# Substitutions in a minibinder against an acetyltransferase

The target was an acetyltransferase, or possibly one domain of it: MKVNYETGFQIGVMEARLKKMRKQRDEYKKQRDELIGDIAKLRERNEELENMWRTVKNELLGRYEHYCFKFRELHPESKANRIGALYIGGKSTADIIMSRMEELDGTNEFYEFLGQMEEDTNE

The starting design was a minibinder of 70 residues: QLSAAEIARELRRMGRRPPTSGERREHAEEFADLVLEFIQQAKDDDDFDDDERDDIRDVLADIQFLRKLL

Predicted starting complex, target first:
């Protein structure tokens, strides 16, 4: 009787401790699942921001090429005039903006593009 | 007091020499002033067609954007 009563008491204490540990485990699981959901939302927002950033860079590259093309079409005398300065100014402005953006995002795509253009014009 | 040709040469010189990070704000402000001086001489000029007027507007917007990046 006493041996069975002491063993029953020890099992009851162990069961109470296990119940508390399971409850804590379940709470940590719930927190983990919430964090996983938060990470998924942050990844989606990050993709949106990356797409917006890429769009701005593509537009600037297109403006750079447009100004280069318009400058090349100018009569030689016009290249020294107001409209020539506009297209030089526009080209250089896009260059500086792209340079700053690629400094922030750690890429070199525009600088590599400029290097290829320089090689092509040196035929 | 610079002529259009002188400003164009200075714009080309500044655009071929990228600024360092410490120089970028001063470079951008000087550059913007030069471009605006050219545009001021040409603003409302009837010799520009609609495509050229659109390009002027785009350059002005890009200069404003550049100043915000700095």
């Amino acid at each position: 009787m006493k041996v069975n009563y002491e063993t029953g008491f020890q099992i009851g204490v162990m069961e109470a401790r296990l119940k508390k540990m399971r409850k804590q485990r379940d709470e940590y699981k719930k927190q983990r699942d919430e964090l996983i959901g938060d990470i998924a939302k942050l990844r989606e927002r990050n993709e949106e921001l990356e797409n917006m950033w890429r769009t701005v860079k593509n537009e600037l590259l297109g403006r750079y090429e447009h100004y280069c093309f318009k400058f090349r079409e100018l009569h030689p005398e016009s290249k020294a005039n107001r409209i020539g300065a506009l297209y030089i100014g526009g080209k250089s402005t896009a260059d500086i903006i792209m340079s700053r953006m690629e400094e922030l995002d750690g890429t070199n795509e525009f600088y590599e593009f400029l290097g290829q253009m320089e090689e092509d014009t040196n035929e | 007091q610079l002529s259009a040709a002188e400003i164009a040469r200075e714009l080309r010189r500044m655009g071929r020499r990228p600024p360092t990070s410490g120089e970028r704000r001063e470079h951008a402000e000087e550059f913007a002033d030069l471009v605006l001086e050219f545009i001021q001489q040409a603003k409302d000029d009837d010799d520009f067609d609609d495509d050229e007027r659109d390009d002027i507007r785009d350059v002005l917007a890009d200069i404003q954007f550049l100043r915000k990046l700095l």

The site was almost entirely helical. Along it the target presented hydrophobic side chains (I83, L86, I88, I96 and I97) around the small G89 and G90, together with the polar H66, Y67 and Y87 and the basic R63, R82 and R100. The binder's third helix supplied most of the starting interface.

Nothing was measured, and all structures and effects on binding were computed. Each candidate carried substitutions chosen by a script and was compared with its parent, the best design up to that point. Substitutions always refer to the binder.

## L11Q+D62T

The target was predicted to associate less readily with L11Q+D62T than with the parent. The binder's L11, in helix 1, had grazed target A85, I88, G89 and S92, while its D62, in helix 3, had formed a salt bridge with target R63. The candidate could not be placed reliably, and either the added polarity or the lost charge may have been responsible.

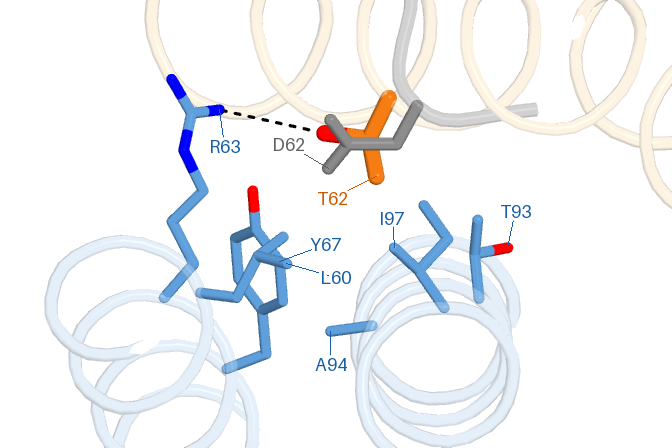
D62T, with the old side chain in gray, the new one in orange, and target residues including R63, Y67 and I97 in blue. Dashes in these pictures mark polar contacts in a single prediction; the description keeps to bonds found in a majority of the models.

## V59T

The computed effect of V59T was inconsequential, and the parent was retained. In helix 3, valine had rested against target Y67, L86 and G90. Threonine, similar in shape but bearing a hydroxyl, stayed against G90 and hydrogen-bonded to Y67, which plausibly offset the lost hydrophobic contact.

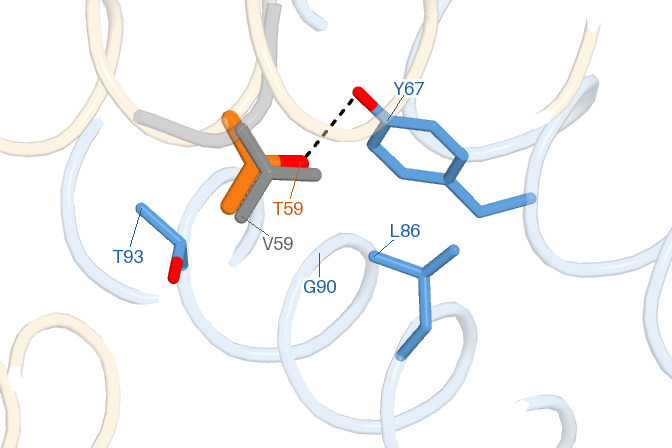
V59T beside target Y67, L86, G90 and T93.

## D55E

D55E, when placed in the parent, shifted predicted binding unfavorably. This helix 3 aspartate had hydrogen-bonded to target H66 and Y87, whereas glutamate only brushed them. Since the charge was unchanged, the extra methylene probably carried the carboxylate out of position.

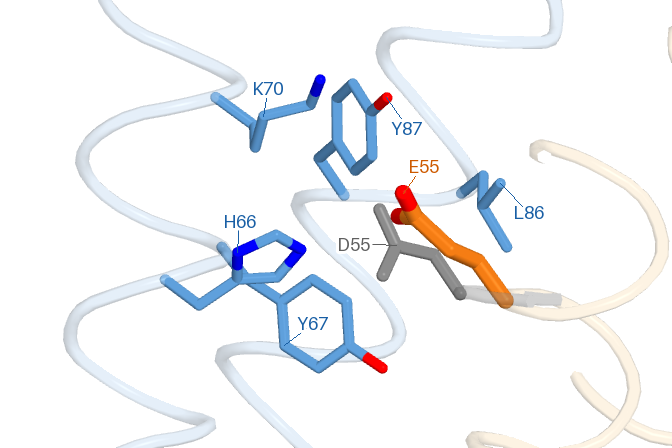
D55E among target H66, Y67, K70, L86 and Y87.

## F65N+L66G

All told, F65N+L66G was predicted to bind more weakly. In binder helix 3, F65 had lain against target V56 and I97, and L66 against target I96 and I97. No dependable arrangement of the new complex emerged. Both substitutions removed hydrophobic surface, and glycine may also have destabilized the helix.

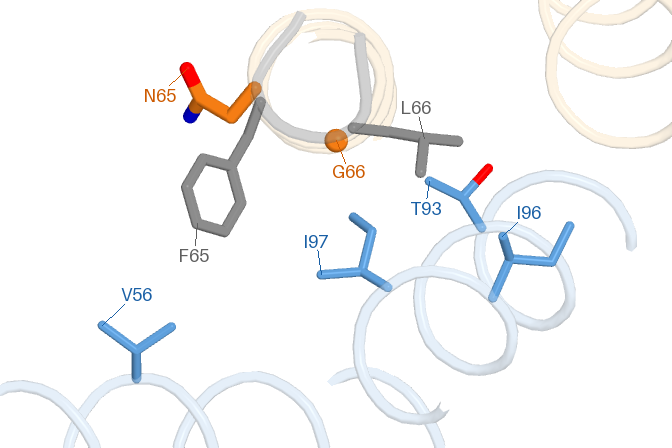
F65N+L66G with target V56, T93, I96 and I97.

## R12L+L69Y

With R12L+L69Y included, the binder was expected to track the parent closely, and the pair was not kept. Leucine in helix 1 preserved the arginine's contact with target I88, but tyrosine in helix 3 lost the hold that binder L69 had on target I97 and R100. Both changes could have been neutral, or their effects could have cancelled.

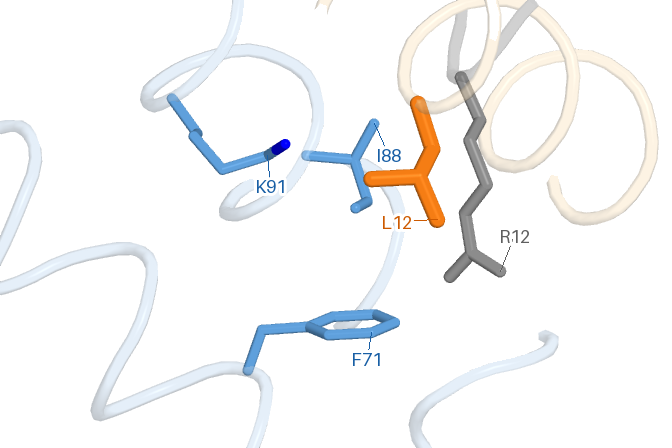
R12L near target F71, I88 and K91.

## F31A+E52D

The prediction marked F31A+E52D as a worse binder. The binder's F31, in helix 2, had covered target G89, S92 and T93, and its E52, in helix 3, had touched target I83. The candidate's position on the target was uncertain. Removing a ring from the shallow surface over a glycine was a likely cost, although E52D may have contributed.

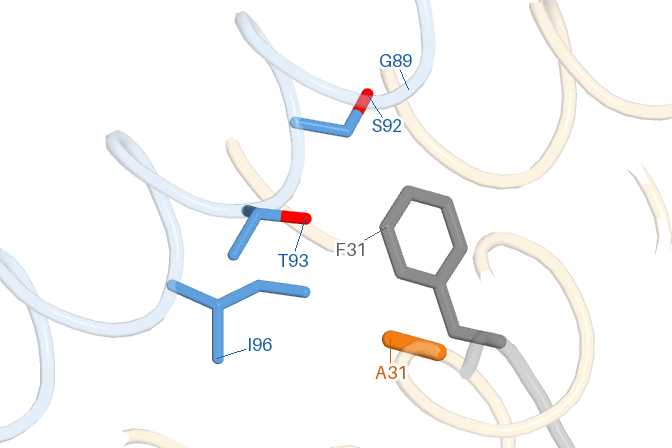
F31A opposite target G89, S92, T93 and I96.

## F38W

The F38W candidate was predicted to associate about as readily as the parent, which stayed in place. Phenylalanine at this helix 2 position had made no consistent contact, whereas tryptophan reached target A85 and L86. Binder V59 meanwhile left target L86, so one contact may simply have replaced another.

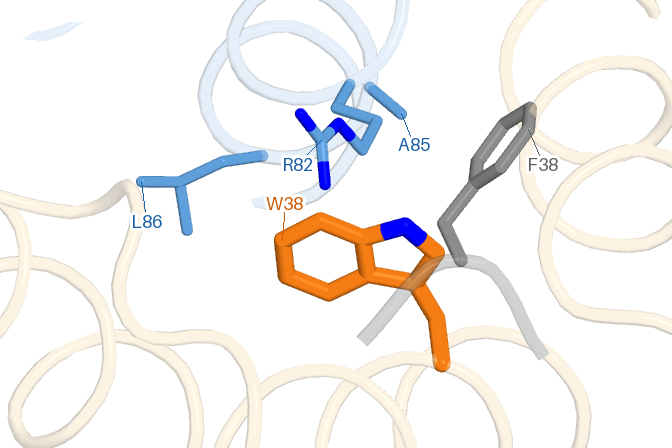
F38W alongside target R82, A85 and L86.

## A4L

The computed verdict on A4L was strongly beneficial, and this candidate became the parent. Alanine, early in helix 1, had scarcely reached target A80, N81 and R82, while the longer leucine settled against R82. Binder D47 and F48 also gained packing on that arginine, and binder R12 on target A80, although the salt bridge from binder R24 to target E103 was lost. Arginine's aliphatic stem suits a hydrophobic neighbor, and leucine may have helped seat this whole end of the binder.

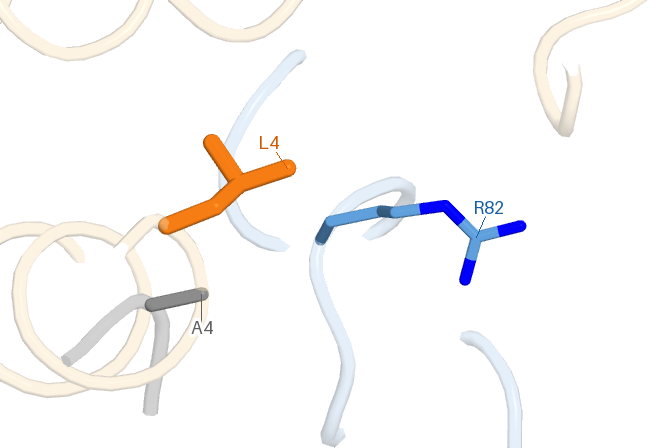
A4L and target R82, with the old binder superimposed on the new pose.

## P19E+F48Y

Introducing P19E+F48Y into the new parent moved predicted binding in an unfavorable direction. Both positions lay in loops, and position 19 had no stable target contact before or after. Tyrosine kept the phenylalanine's packing on target R82 and I83 and hydrogen-bonded to the R82 backbone, but lost target L86. That loss, or a loop loosened by removing proline, may have outweighed the new bond.

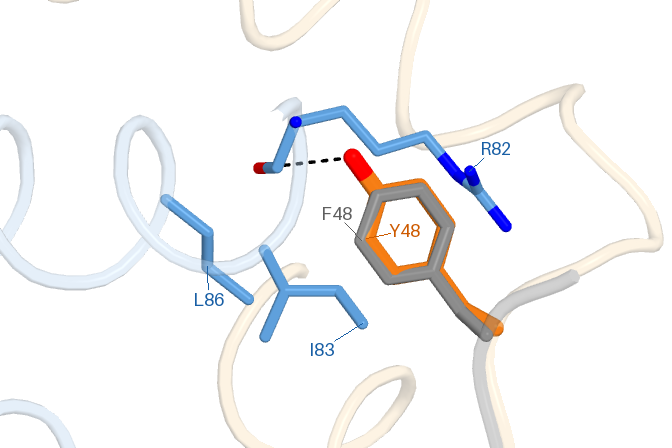
F48Y with target R82, I83 and L86.

## F38W+L69F

Overall, F38W+L69F bound far more weakly in the prediction. In this parent, binder F38 already met target R82, A85 and L86, and tryptophan added I83. Phenylalanine at binder position 69 added target M101 and L104 but lost the backbone hydrogen bond to target R100. Elsewhere, binder R12 no longer packed against target A80, nor binder F48 against target R82, suggesting that the extra bulk disturbed the fit gained with A4L.

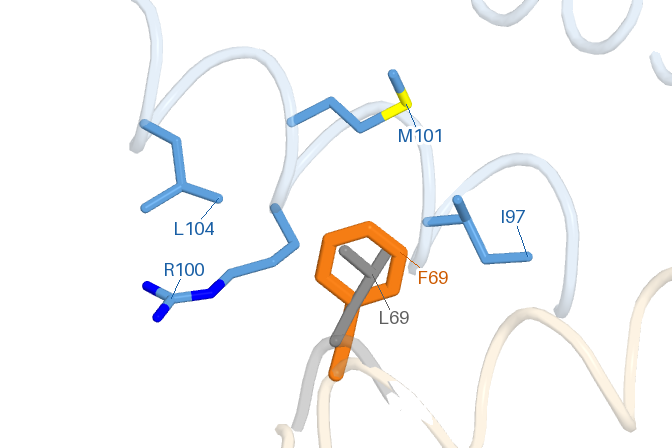
L69F among target I97, R100, M101 and L104.

## G15K+F65W

A binder carrying G15K+F65W was expected to underperform the parent by a wide margin. Its G15, in helix 1, had lightly touched target I88 and S92, and its F65 had fitted against target V56 and I97. Either larger side chain could have caused crowding, but the modelled complex was too uncertain to tell.

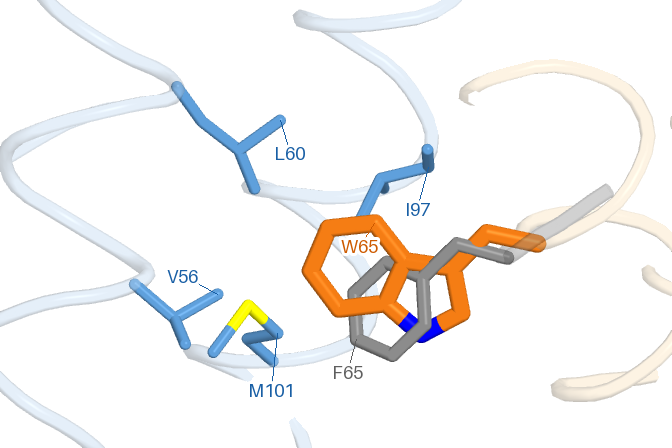
F65W near target V56, L60, I97 and M101.

## I63F

I63F registered as a much worse binder in the computation. Isoleucine in helix 3 had packed against target T93, which phenylalanine only skimmed. Packing was also lost between binder F31 and target I96 and between binder R12 and target A80, so the rigid ring may have displaced the neighboring helices.

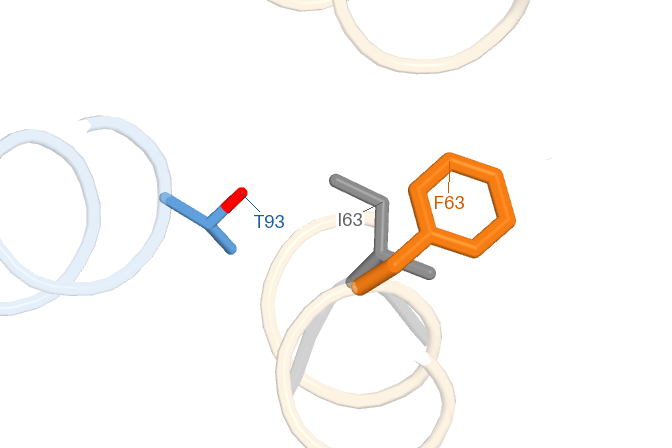
I63F beside target T93.

## I56W

The target was predicted to engage I56W less readily than the parent. Both side chains at this helix 3 position contacted target L86. Binder L11 lost target A85, but binder E52 and V59 gained target Y87 and L86, respectively. These contacts did not explain the decline.

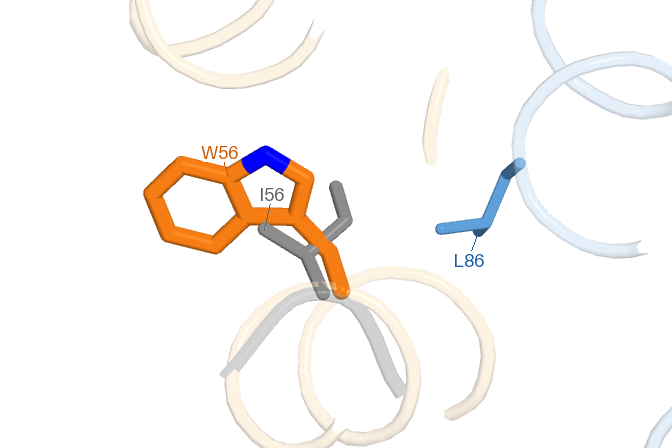
I56W next to target L86.

## A5T+R12I

A5T+R12I was computed to be beneficial and was carried forward with A4L as the new parent. In helix 1, position 5 made no lasting target contact as either residue. Isoleucine gave up the arginine's hydrogen bonds to the backbone of target A80 and N81 but still lay against target A80, A85 and I88. Binder L11 gained target G89, and binder A8 replaced L4 against target R82, which lost its salt bridges to binder D45 and D47. A compact hydrophobic residue plausibly suited this nonpolar patch, although R12I was never tested alone.

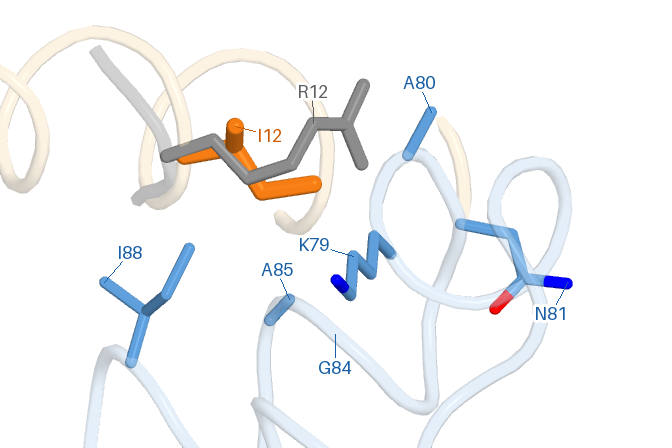
R12I with target residues including A80, N81, A85 and I88.

## R17N+R67Y

R17N+R67Y, when added to the parent, left predicted binding about where it was and was not adopted. Neither binder position, 17 in a loop or 67 in helix 3, steadily engaged the target before or after, which probably explained the tolerance.

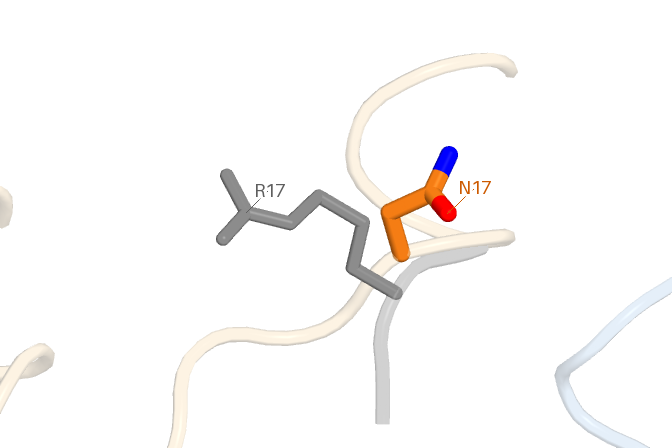
R17N, with no target residue near enough to be drawn.

## H27W

On balance, H27W was predicted to bind much as the parent did and was not kept. Histidine in helix 2 had lacked a persistent contact, whereas tryptophan reached target I96. Binder A28 and F31 already touched that residue, so further coverage may have added little.

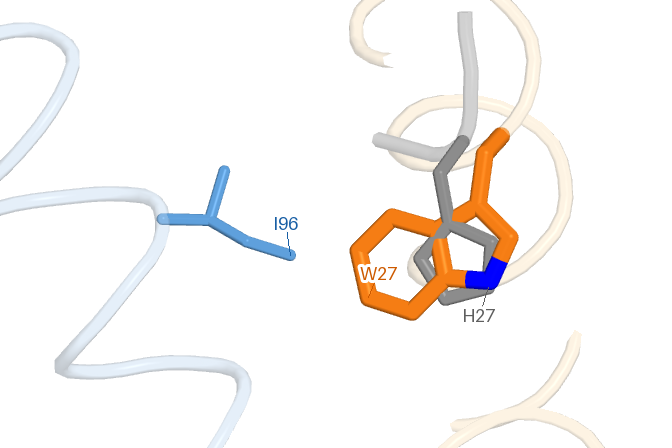
H27W beside target I96.

## F31V

With F31V present, the binder was expected to fall short of the parent. Phenylalanine had spanned target G89, S92 and I96, but valine retained only I96. Binder V35 picked up target G89, apparently without making up for the ring. This single substitution supported the suspicion that F31A had contributed to the earlier decline.

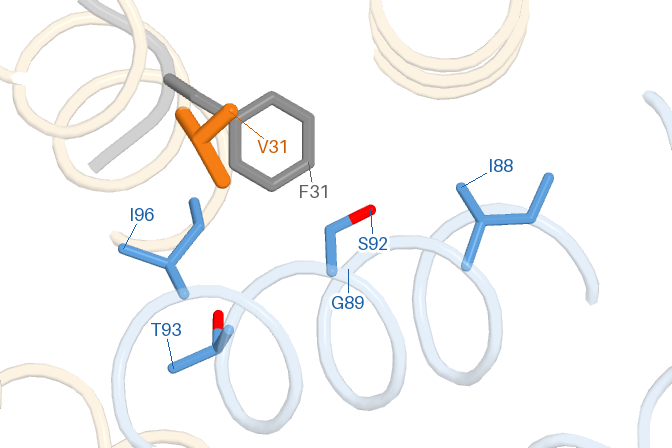
F31V opposite target I88, G89, S92, T93 and I96.

## I12L+F48D

The prediction identified I12L+F48D as a far poorer binder. Leucine kept target A80 and I88 but lost A85, while aspartate exchanged the phenylalanine's packing on target R82 and I83 for a salt bridge to R82. Leucine had been tolerated at binder position 12 in an earlier pair, making the missing ring the likelier cause, though neither change was isolated.

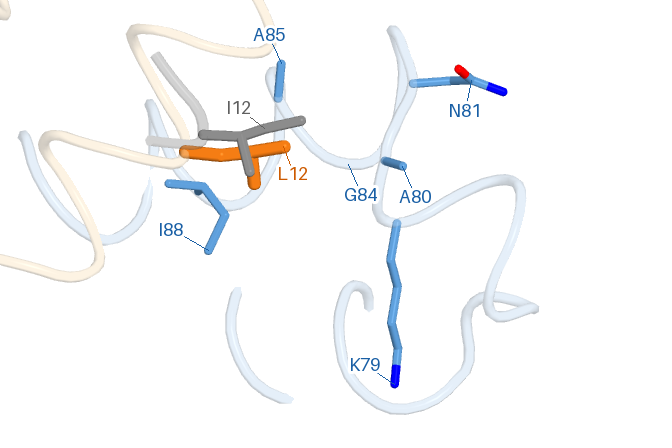
I12L with target residues including A80, A85 and I88.

## L36E

The L36E candidate was predicted to associate about as readily as the parent and did not replace it. Neither residue at this helix 2 position held a steady target contact, so the new charge probably lay clear of the interface.

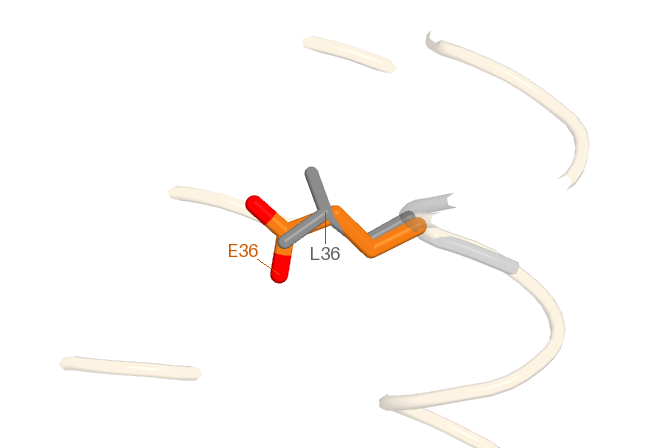
L36E, with no target residue within drawing distance.

## A4L+A5T+R12I

The best design combined A4L+A5T+R12I. It had a confidently modelled interface and was predicted to bind far better than the starting design.

Its sequence was: QLSLTEIARELIRMGRRPPTSGERREHAEEFADLVLEFIQQAKDDDDFDDDERDDIRDVLADIQFLRKLL

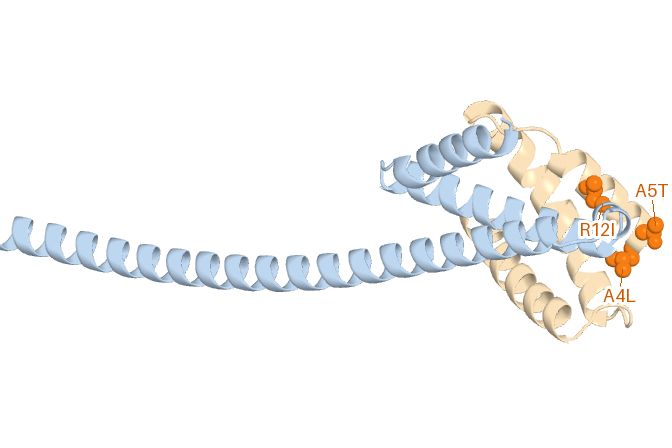
The final complex, with the target in pale blue, the binder in pale orange and the side chains of A4L+A5T+R12I as orange spheres.

## What the predictions favored

The predictions favored hydrophobic side chains on binder helix 1, facing the target from A80 to I88. Leucine at position 4 gave the clearest gain, even though its direct contact with target R82 did not persist. Isoleucine at position 12 was favored in combination with T5.

Elsewhere they favored keeping the existing fit. The binder's F31 supplied a ring over target G89, and its F48 another against target R82 and I83. Its aliphatic I56 and I63 met target L86 and T93, and its hydrophobic F65, L66 and L69 surrounded target I97. Among polar residues, binder D55 offered a short carboxylate to target H66 and Y87, and binder D62 an acid to target R63. The evidence for binder positions 48, 62, 65, 66 and 69 came only from paired substitutions and was less certain.

The changes to avoid were shrinking the binder's interface rings, lengthening its D55, and putting large aromatics at its positions 56 and 63. An added hydrogen bond, salt bridge or packing contact did not reliably improve predicted binding, particularly when existing packing was given up for it.